A minibinder against a Paraburkholderia LprI-like protein

An aspartate sits on a loop, beside helices that display a tryptophan and several methionines. This is our site on the target, the lysozyme inhibitor LprI-like N-terminal domain-containing protein from Paraburkholderia. Nothing here is measured in a laboratory: every structure and outcome is a computed prediction.

The target reads: MRSSALATASNPADVIATRSGLPASEVDAALSHCDANQMSMNLCAWRDQIVAEQKLEQVVKGKAAVSASCKAAIEKRLTAWKTRRDANCKKSASREWGGGSMLPTAVAMCKTAETERMSKAIEASGCRLAWAKR

The starting binder, 79 residues long, reads: DPELESNKLRFEYYKIKIEPKGLWTKEIKELFKELKEKLEKGEKKEEIEEMFAELAAILAKEEPTAEEVIKLLKKVLAA

Backbone model:
């Protein structure tokens, strides 16, 4: 009998509570009112990034269901892409926001958009590497 | 004034949500500027707060449009 643990993705709010050290109730309150204050904006943007990254992982897993070499090729390219995404998002958000309070929110939203774009590219191209040249 | 600062922060927050969707048009930018100016003069506070809730709902749609955003912002300015 297969363990259902293999099919379970972590709840983004639980991921945030674990990584931030904030009480779960405080995270839940912030996520219910995203524009209430800077902390809520930051946490909601971080939640959206986690959701996008979990979707990307699921897209890659789906492509790898038949071929381990396809999965390995995609994951190798994704490692390089993640480094570029992080650098580019920090650069562009810093250019607009400097070191201001909105910087973490802007970085997370940039990463979310780039990650969603990558998921779509992988879904469209399968194991072909056209998305890797972006 | 903490409420004024919170509402000014919300304008920046929604700009950041709008930009990646390709919806930060010149017209929306100008409408944000006008509404922010009204808010700084102490005008339309309750209308702008309700506007943010409606804007959040528009942006949660799968394919929000600039027309929807513009219509909302103009409605608030005209109120």
């Amino acid at each position: 009998m297969r363990s259902s643990a293999l099919a379970t993705a972590s709840n983004p709010a639980d991921v945030i509570a674990t990584r931030s050290g904030l009480p779960a109730s405080e995270v839940d309150a912030a996520l219910s009112h995203c524009d209430a204050n800077q902390m809520s904006m930051n946490l909601c943007a971080w939640r959206d990034q986690i959701v996008a990254e979990q979707k990307l992982e699921q897209v890659v897993k789906g492509k790898a269901a038949v071929s381990a070499s396809c999965k390995a090729a995609i994951e190798k390219r994704l490692t390089a892409w993640k480094t570029r995404r992080d650098a580019n998002c920090k650069k562009s958000a810093s250019r607009e926001w400097g070191g201001g309070s909105m910087l973490p929110t802007a970085v997370a939203m940039c990463k979310t958009a780039e990650t969603e774009r990558m998921s779509k590219a992988i879904e469209a191209s399968g194991c072909r590497l056209a998305w890797a040249k972006r | 004034d903490p409420e004024l600062e919170s509402n000014k922060l919300r304008f920046e927050y929604y700009k950041i949500k709008i930009e990646p969707k390709g919806l930060w048009t010149k017209e929306i930018k100008e409408l944000f500027k006008e509404l922010k100016e009204k808010l700084e003069k102490g005008e339309k506070k309750e209308e702008i707060e309700e506007m943010f809730a409606e804007l959040a709902a528009i942006l949660a749609k799968e394919e929000p449009t600039a027309e929807e955003v513009i219509k909302l912002l103009k409605k608030v300015l005209a109120a």

The binder lays its first helix across the site. We compare each design with the incumbent, the best so far, and carry its mutations forward only if it takes that place.

The binder's Tyr14 rests against the target's Asp35 and hydrogen-bonds to it, while Phe52, on binder helix 3, grazes it. Is Y14W+F52Y harmful or helpful? Harmful, the prediction says. Trp14 keeps a hydrogen bond but loses the packing, and Tyr52 remains marginal. The lost packing may be responsible, though neither mutation is tested alone.

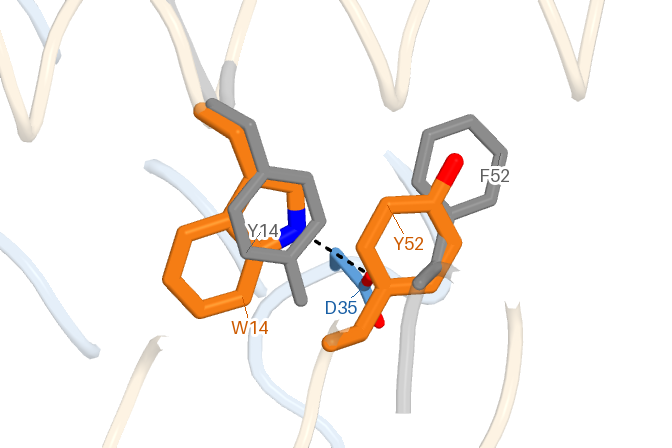
Y14W+F52Y near the target's Asp35, with old side chains in gray, new ones in orange and target residues in blue. Throughout, dashed lines are the polar contacts of just the one model drawn; a bond that most other predictions lack is treated as absent in the text.

Ser6, early in binder helix 1, has no lasting partner. Will the target be bound less tightly after S6L? No, more tightly, as modelled, and this design becomes the incumbent. Leu6 settles against the target's Ala36, probably burying a little more nonpolar surface.

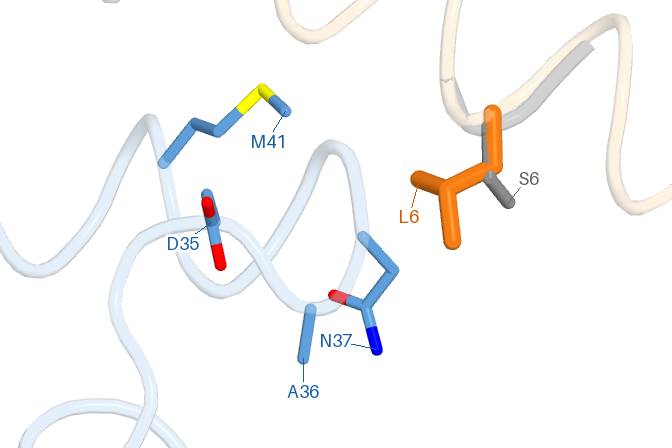
S6L beside the target's Asp35, Ala36, Asn37 and Met41.

The binder's Arg10 lies against the target's Asp35, forming a salt bridge and a hydrogen bond to its backbone; Tyr14 holds the same residue. Is R10K+Y14E an improvement or a regression? A large predicted regression. Lys10 keeps the salt bridge but not the backbone bond, and Glu14 disengages, although the binder's Tyr13 gains the target's Met102. Lysine lacks arginine's branched hydrogen-bonding group, and aspartate may repel glutamate, so either could contribute.

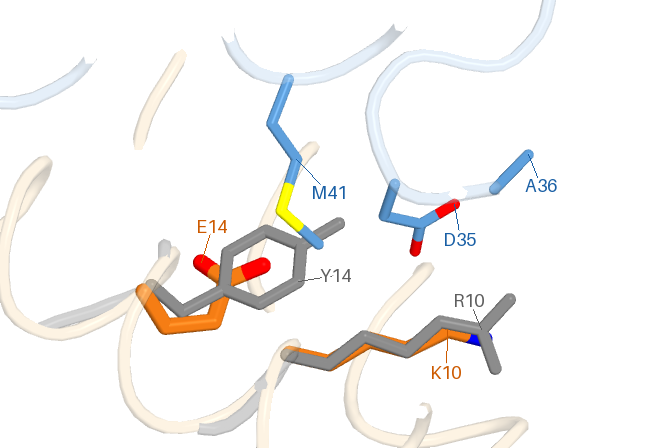
R10K+Y14E beside the target's Asp35, Ala36 and Met41.

Would R10K+Y14R, replacing those same partners of the target's Asp35, bind less well than the incumbent? Yes, far less well, by prediction. The binder cannot be placed reliably, so no contacts explain the result, but positive charge alone seems insufficient.

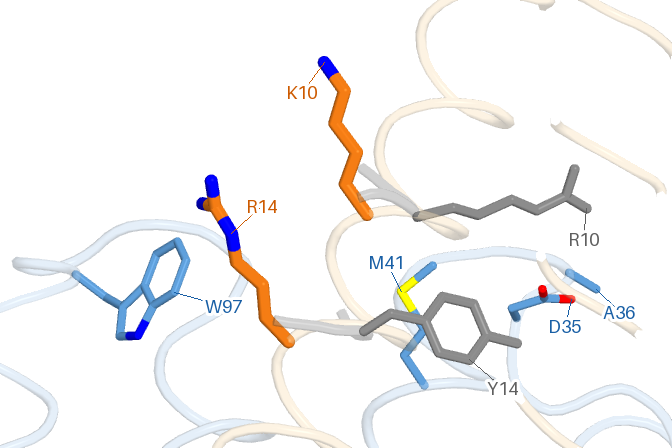
R10K+Y14R laid onto the earlier design's pose, with the target's Asp35, Ala36, Met41 and Trp97.

Farther along helix 1, the binder's Lys17 leans on the target's Met109. Were the binder to carry R10N+K17I, changing that lysine and the arginine facing Asp35, how would it fare? Likely far worse. No trustworthy arrangement emerges, and we cannot divide the blame.

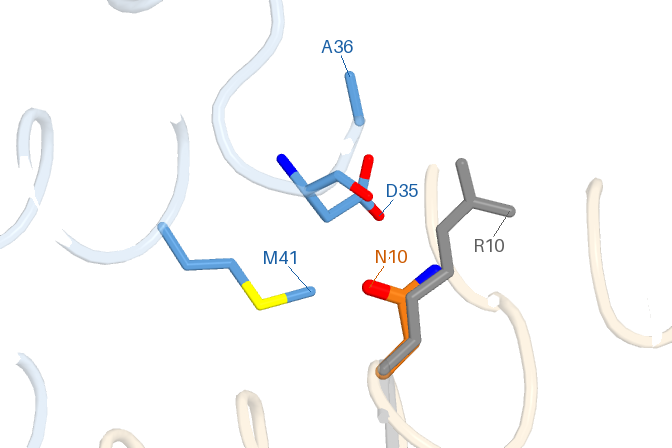
R10N laid onto the earlier design's pose, with the target's Asp35, Ala36 and Met41.

The binder's Glu12 lies against the target's Trp97, while Ala56, on binder helix 3, touches nothing consistently. Would you call E12D+A56K a gain or a loss? A predicted gain, and both mutations join S6L in the incumbent. Asp12 still meets Trp97, and Lys56 just brushes the target's Ser32. These contacts do not explain the improvement.

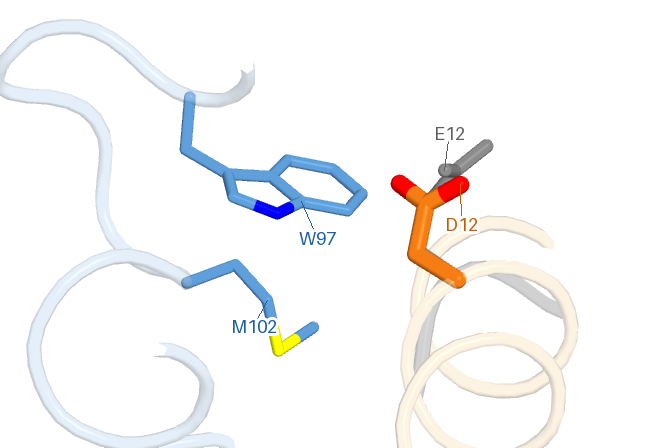
E12D beside the target's Trp97 and Met102.

Return to the binder's Arg10, which holds both side chain and backbone of the target's Asp35. Is R10T harmful or helpful? Very harmful, in the model. Thr10 only skims the target's Asp35 and Met41, while the binder's Tyr13 picks up Met102. Threonine is presumably too short to reach the backbone, and it has no charge for a salt bridge.

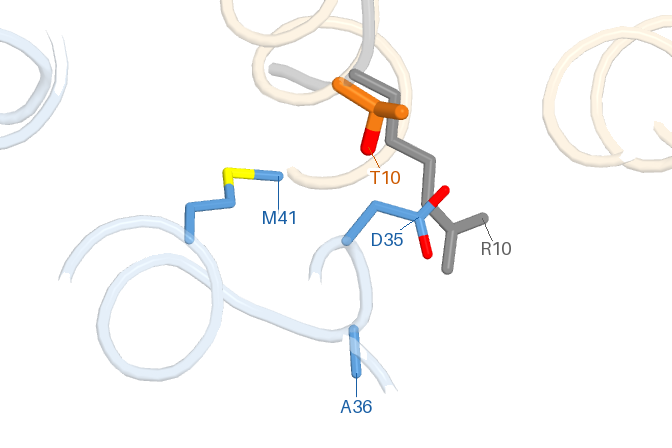
R10T beside the target's Asp35, Ala36 and Met41.

The binder's Asp12 now sits against the target's Trp97. Will binding be looser after D12N? No, it is expected to be about equally tight, and the incumbent stays. Asn12 keeps the contact, suggesting that negative charge matters little here.

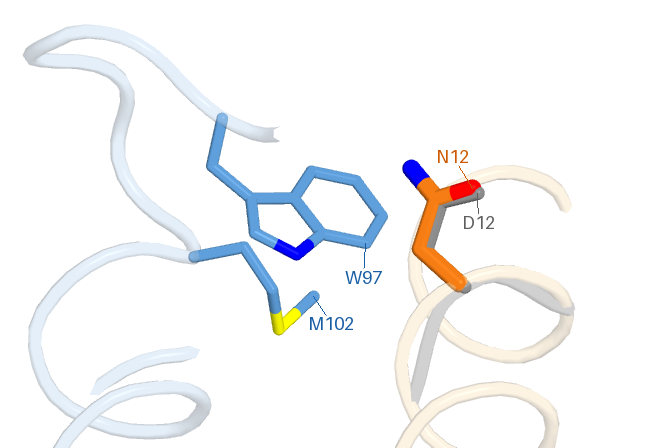
D12N beside the target's Trp97 and Met102.

Is Y14H, replacing the binder tyrosine that touches and hydrogen-bonds to the target's Asp35, an improvement or a regression? A large regression, as computed. His14 retains the packing without the hydrogen bond, and the binder's Tyr13 adds contacts with the target's Cys34 and Met102. The shorter histidine probably cannot reach where the tyrosine hydroxyl does.

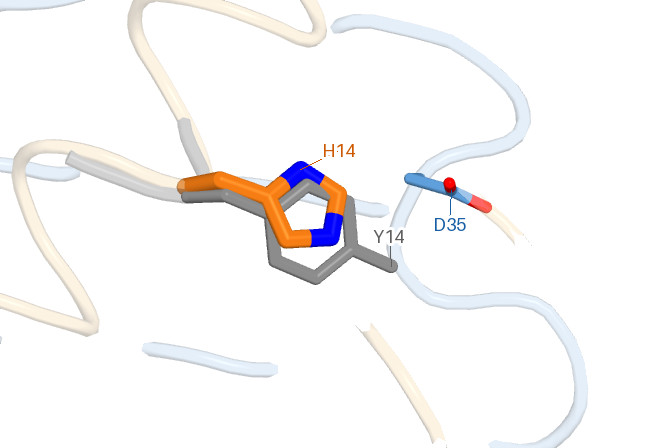
Y14H beside the target's Asp35.

The binder's Ile16 nestles among the target's Trp97, Met102, Thr105, Ala106 and Met109. Would I16Y bind less well? Yes, far less well, the model predicts. Tyr16 hydrogen-bonds to the target's Glu96 and Trp97 but leaves Met102 and Thr105. Other binder residues change partners too: Tyr13 trades the target's Thr105 for Cys34, Lys17 pairs with its Asp48, and Glu19 leaves its Glu96. The bulky ring may unseat the helix from this largely nonpolar patch.

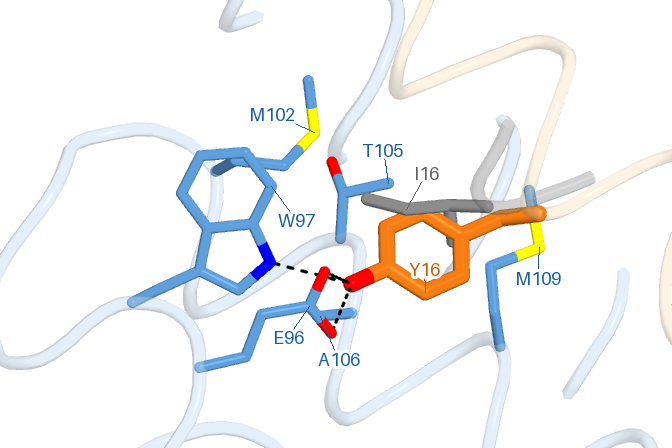
I16Y among the target's Glu96, Trp97, Met102, Thr105, Ala106 and Met109.

The binder's Leu6 and Arg10 hold the target's loop at Ala36 and Asp35, respectively. How would a binder carrying L6Y+R10H fare? Likely much worse than the incumbent. Tyr6 still covers Ala36; His10 touches the target's Asp35 and Met41 and keeps the backbone bond. The salt bridge is gone, a plausible cause since histidine is mostly neutral, though Tyr6 may contribute.

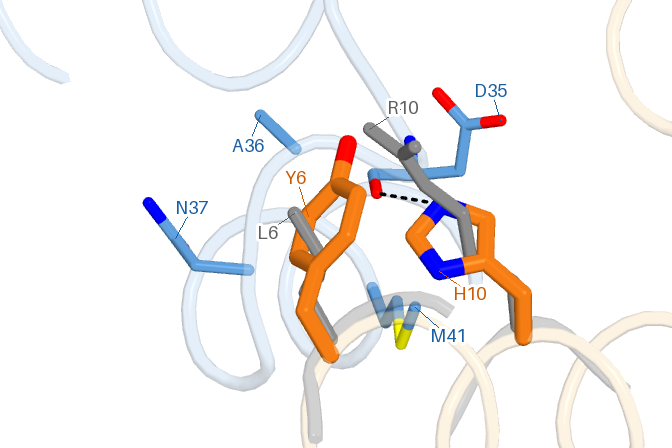
L6Y+R10H beside the target's Asp35, Ala36, Asn37 and Met41.

Now change only the binder's Leu6, which covers the target's Ala36. Is L6N a gain or a loss, in your view? A loss, by prediction. Asn6 hydrogen-bonds to the Ala36 backbone; the binder's Tyr13 gains the target's Cys34, and Ile16 loses Thr105. A polar bond, competing with water, apparently cannot replace leucine's packing.

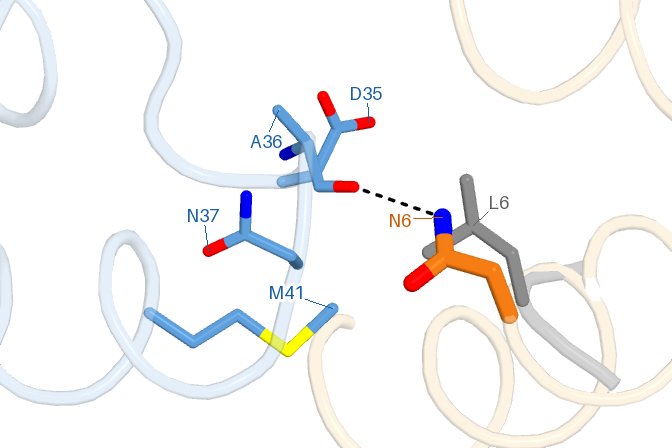
L6N beside the target's Asp35, Ala36, Asn37 and Met41.

The binder's Leu9 presses against the target's Met41 and Met102, a turn from where Leu6 meets Ala36. Is L6V+L9Q harmful or helpful? Harmful, as modelled. Val6 scarcely reaches the loop, and Gln9 only brushes the target's Gln38, Met41, Ser101 and Met102. Shortening one side chain and making the other polar may each weaken the packing.

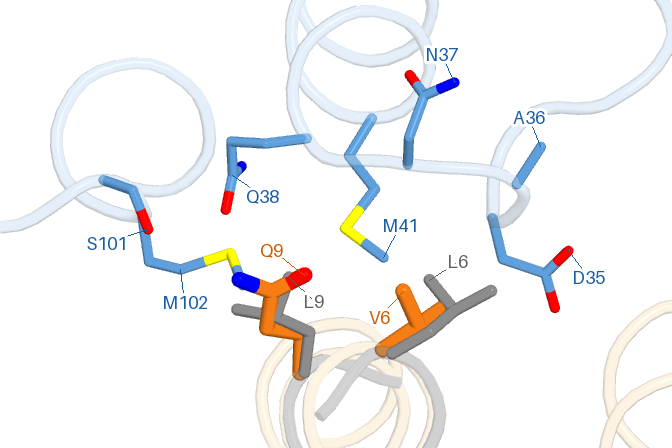
L6V+L9Q with target residues including Ala36, Gln38, Met41 and Met102.

Will the target be held less tightly after L6M, which gives its Ala36 a longer nonpolar partner than leucine? Yes, less tightly, the prediction says. Met6 reaches both Ala36 and the target's Asn37, so lost contact is not the explanation. Perhaps flexible methionine fits less snugly than branched leucine.

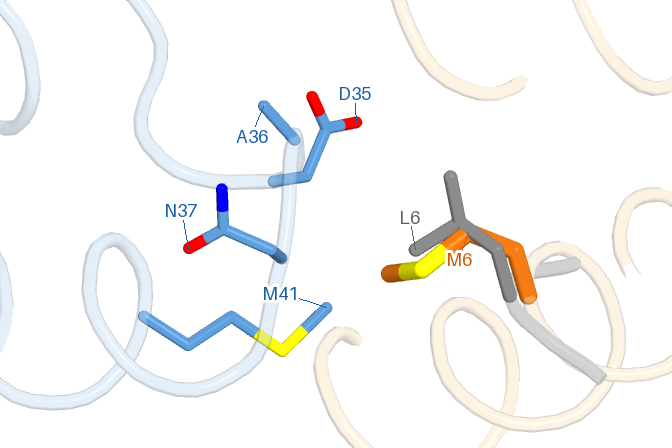
L6M beside the target's Asp35, Ala36, Asn37 and Met41.

Is L9F, enlarging the binder leucine that meets the target's Met41 and Met102, an improvement or a regression? A computed regression. Phe9 keeps both methionines and also touches the target's Gln38. The contacts offer no clear cause, though a rigid ring may suit this space poorly.

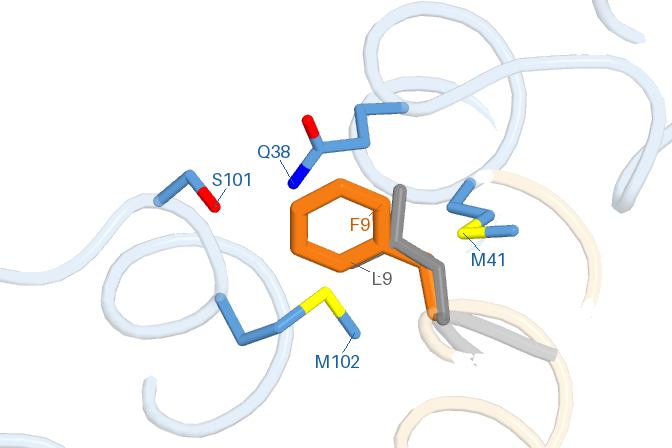
L9F among the target's Gln38, Met41, Ser101 and Met102.

Pro20, late in binder helix 1, touches the target's Ala113, and the binder's Lys56 grazes Ser32. Would P20A+K56M bind less well? No, it is predicted to bind better, and it becomes the incumbent. Ala20 rests on the target's Met109, while Met56 brushes its Cys34. Removing proline may relax the helix, but neither mutation can be credited alone.

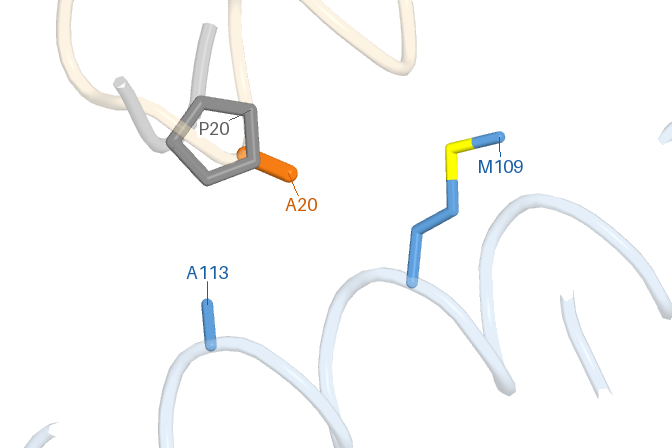
P20A beside the target's Met109 and Ala113.

Were the binder to carry L6M+R10N, replacing the leucine on the target's Ala36 and the arginine on its Asp35, how would it fare? Likely far worse. Its placement is too uncertain to read contacts from, but the result agrees with the earlier single mutations at both positions.

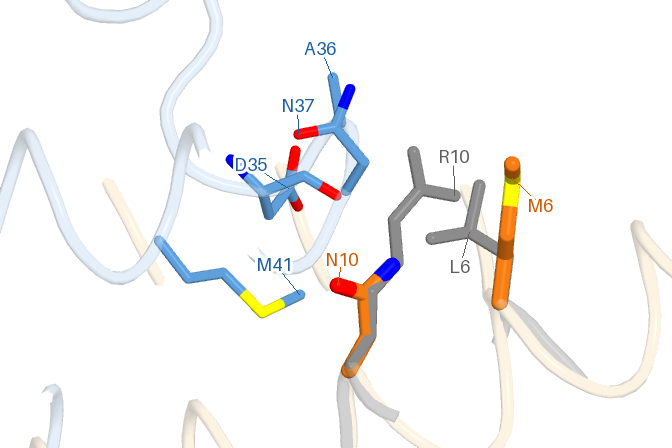
L6M+R10N laid onto the earlier design's pose, with the target's Asp35, Ala36, Asn37 and Met41.

The best design overall therefore carries S6L+E12D+P20A+A56M. Its interface is confidently modelled, and it is predicted to bind far better than the start.

Its sequence reads: DPELELNKLRFDYYKIKIEAKGLWTKEIKELFKELKEKLEKGEKKEEIEEMFAELMAILAKEEPTAEEVIKLLKKVLAA

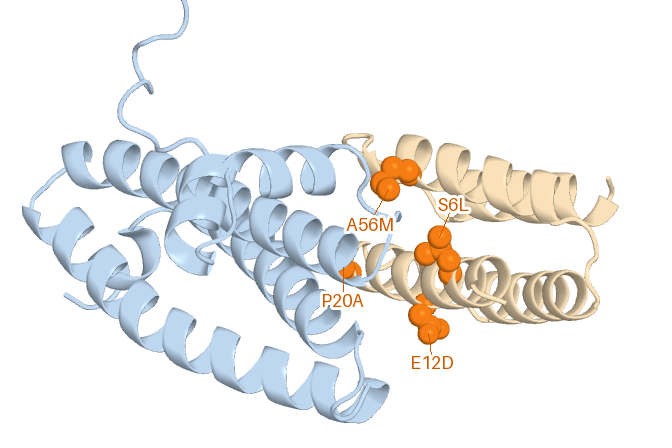
The final complex, with the target pale blue, the binder pale orange and side chains that differ from the start as orange spheres.

So what does this target want? At its loop, the predictions favor holding Asp35 with the binder's Arg10, which supplies both a salt bridge and a backbone hydrogen bond, and Tyr14, which packs and hydrogen-bonds. Every design replacing either fares worse. They also favor branched nonpolar side chains on the binder: Leu6 over the target's Ala36, Leu9 against its Met41 and Met102, and Ile16 among its Trp97, Met102, Ala106 and Met109. The binder's Tyr13, never varied, spans loop and helices, and its Lys15, also unvaried, pairs with the target's Glu96.

Binder position 12 accepts aspartate or asparagine against the target's Trp97, while Ala20 and Met56 are supported only as a pair. The predictions discourage aromatic rings at binder positions 9 and 16, serine, asparagine or methionine at position 6, and trading a snug nonpolar fit for a new hydrogen bond.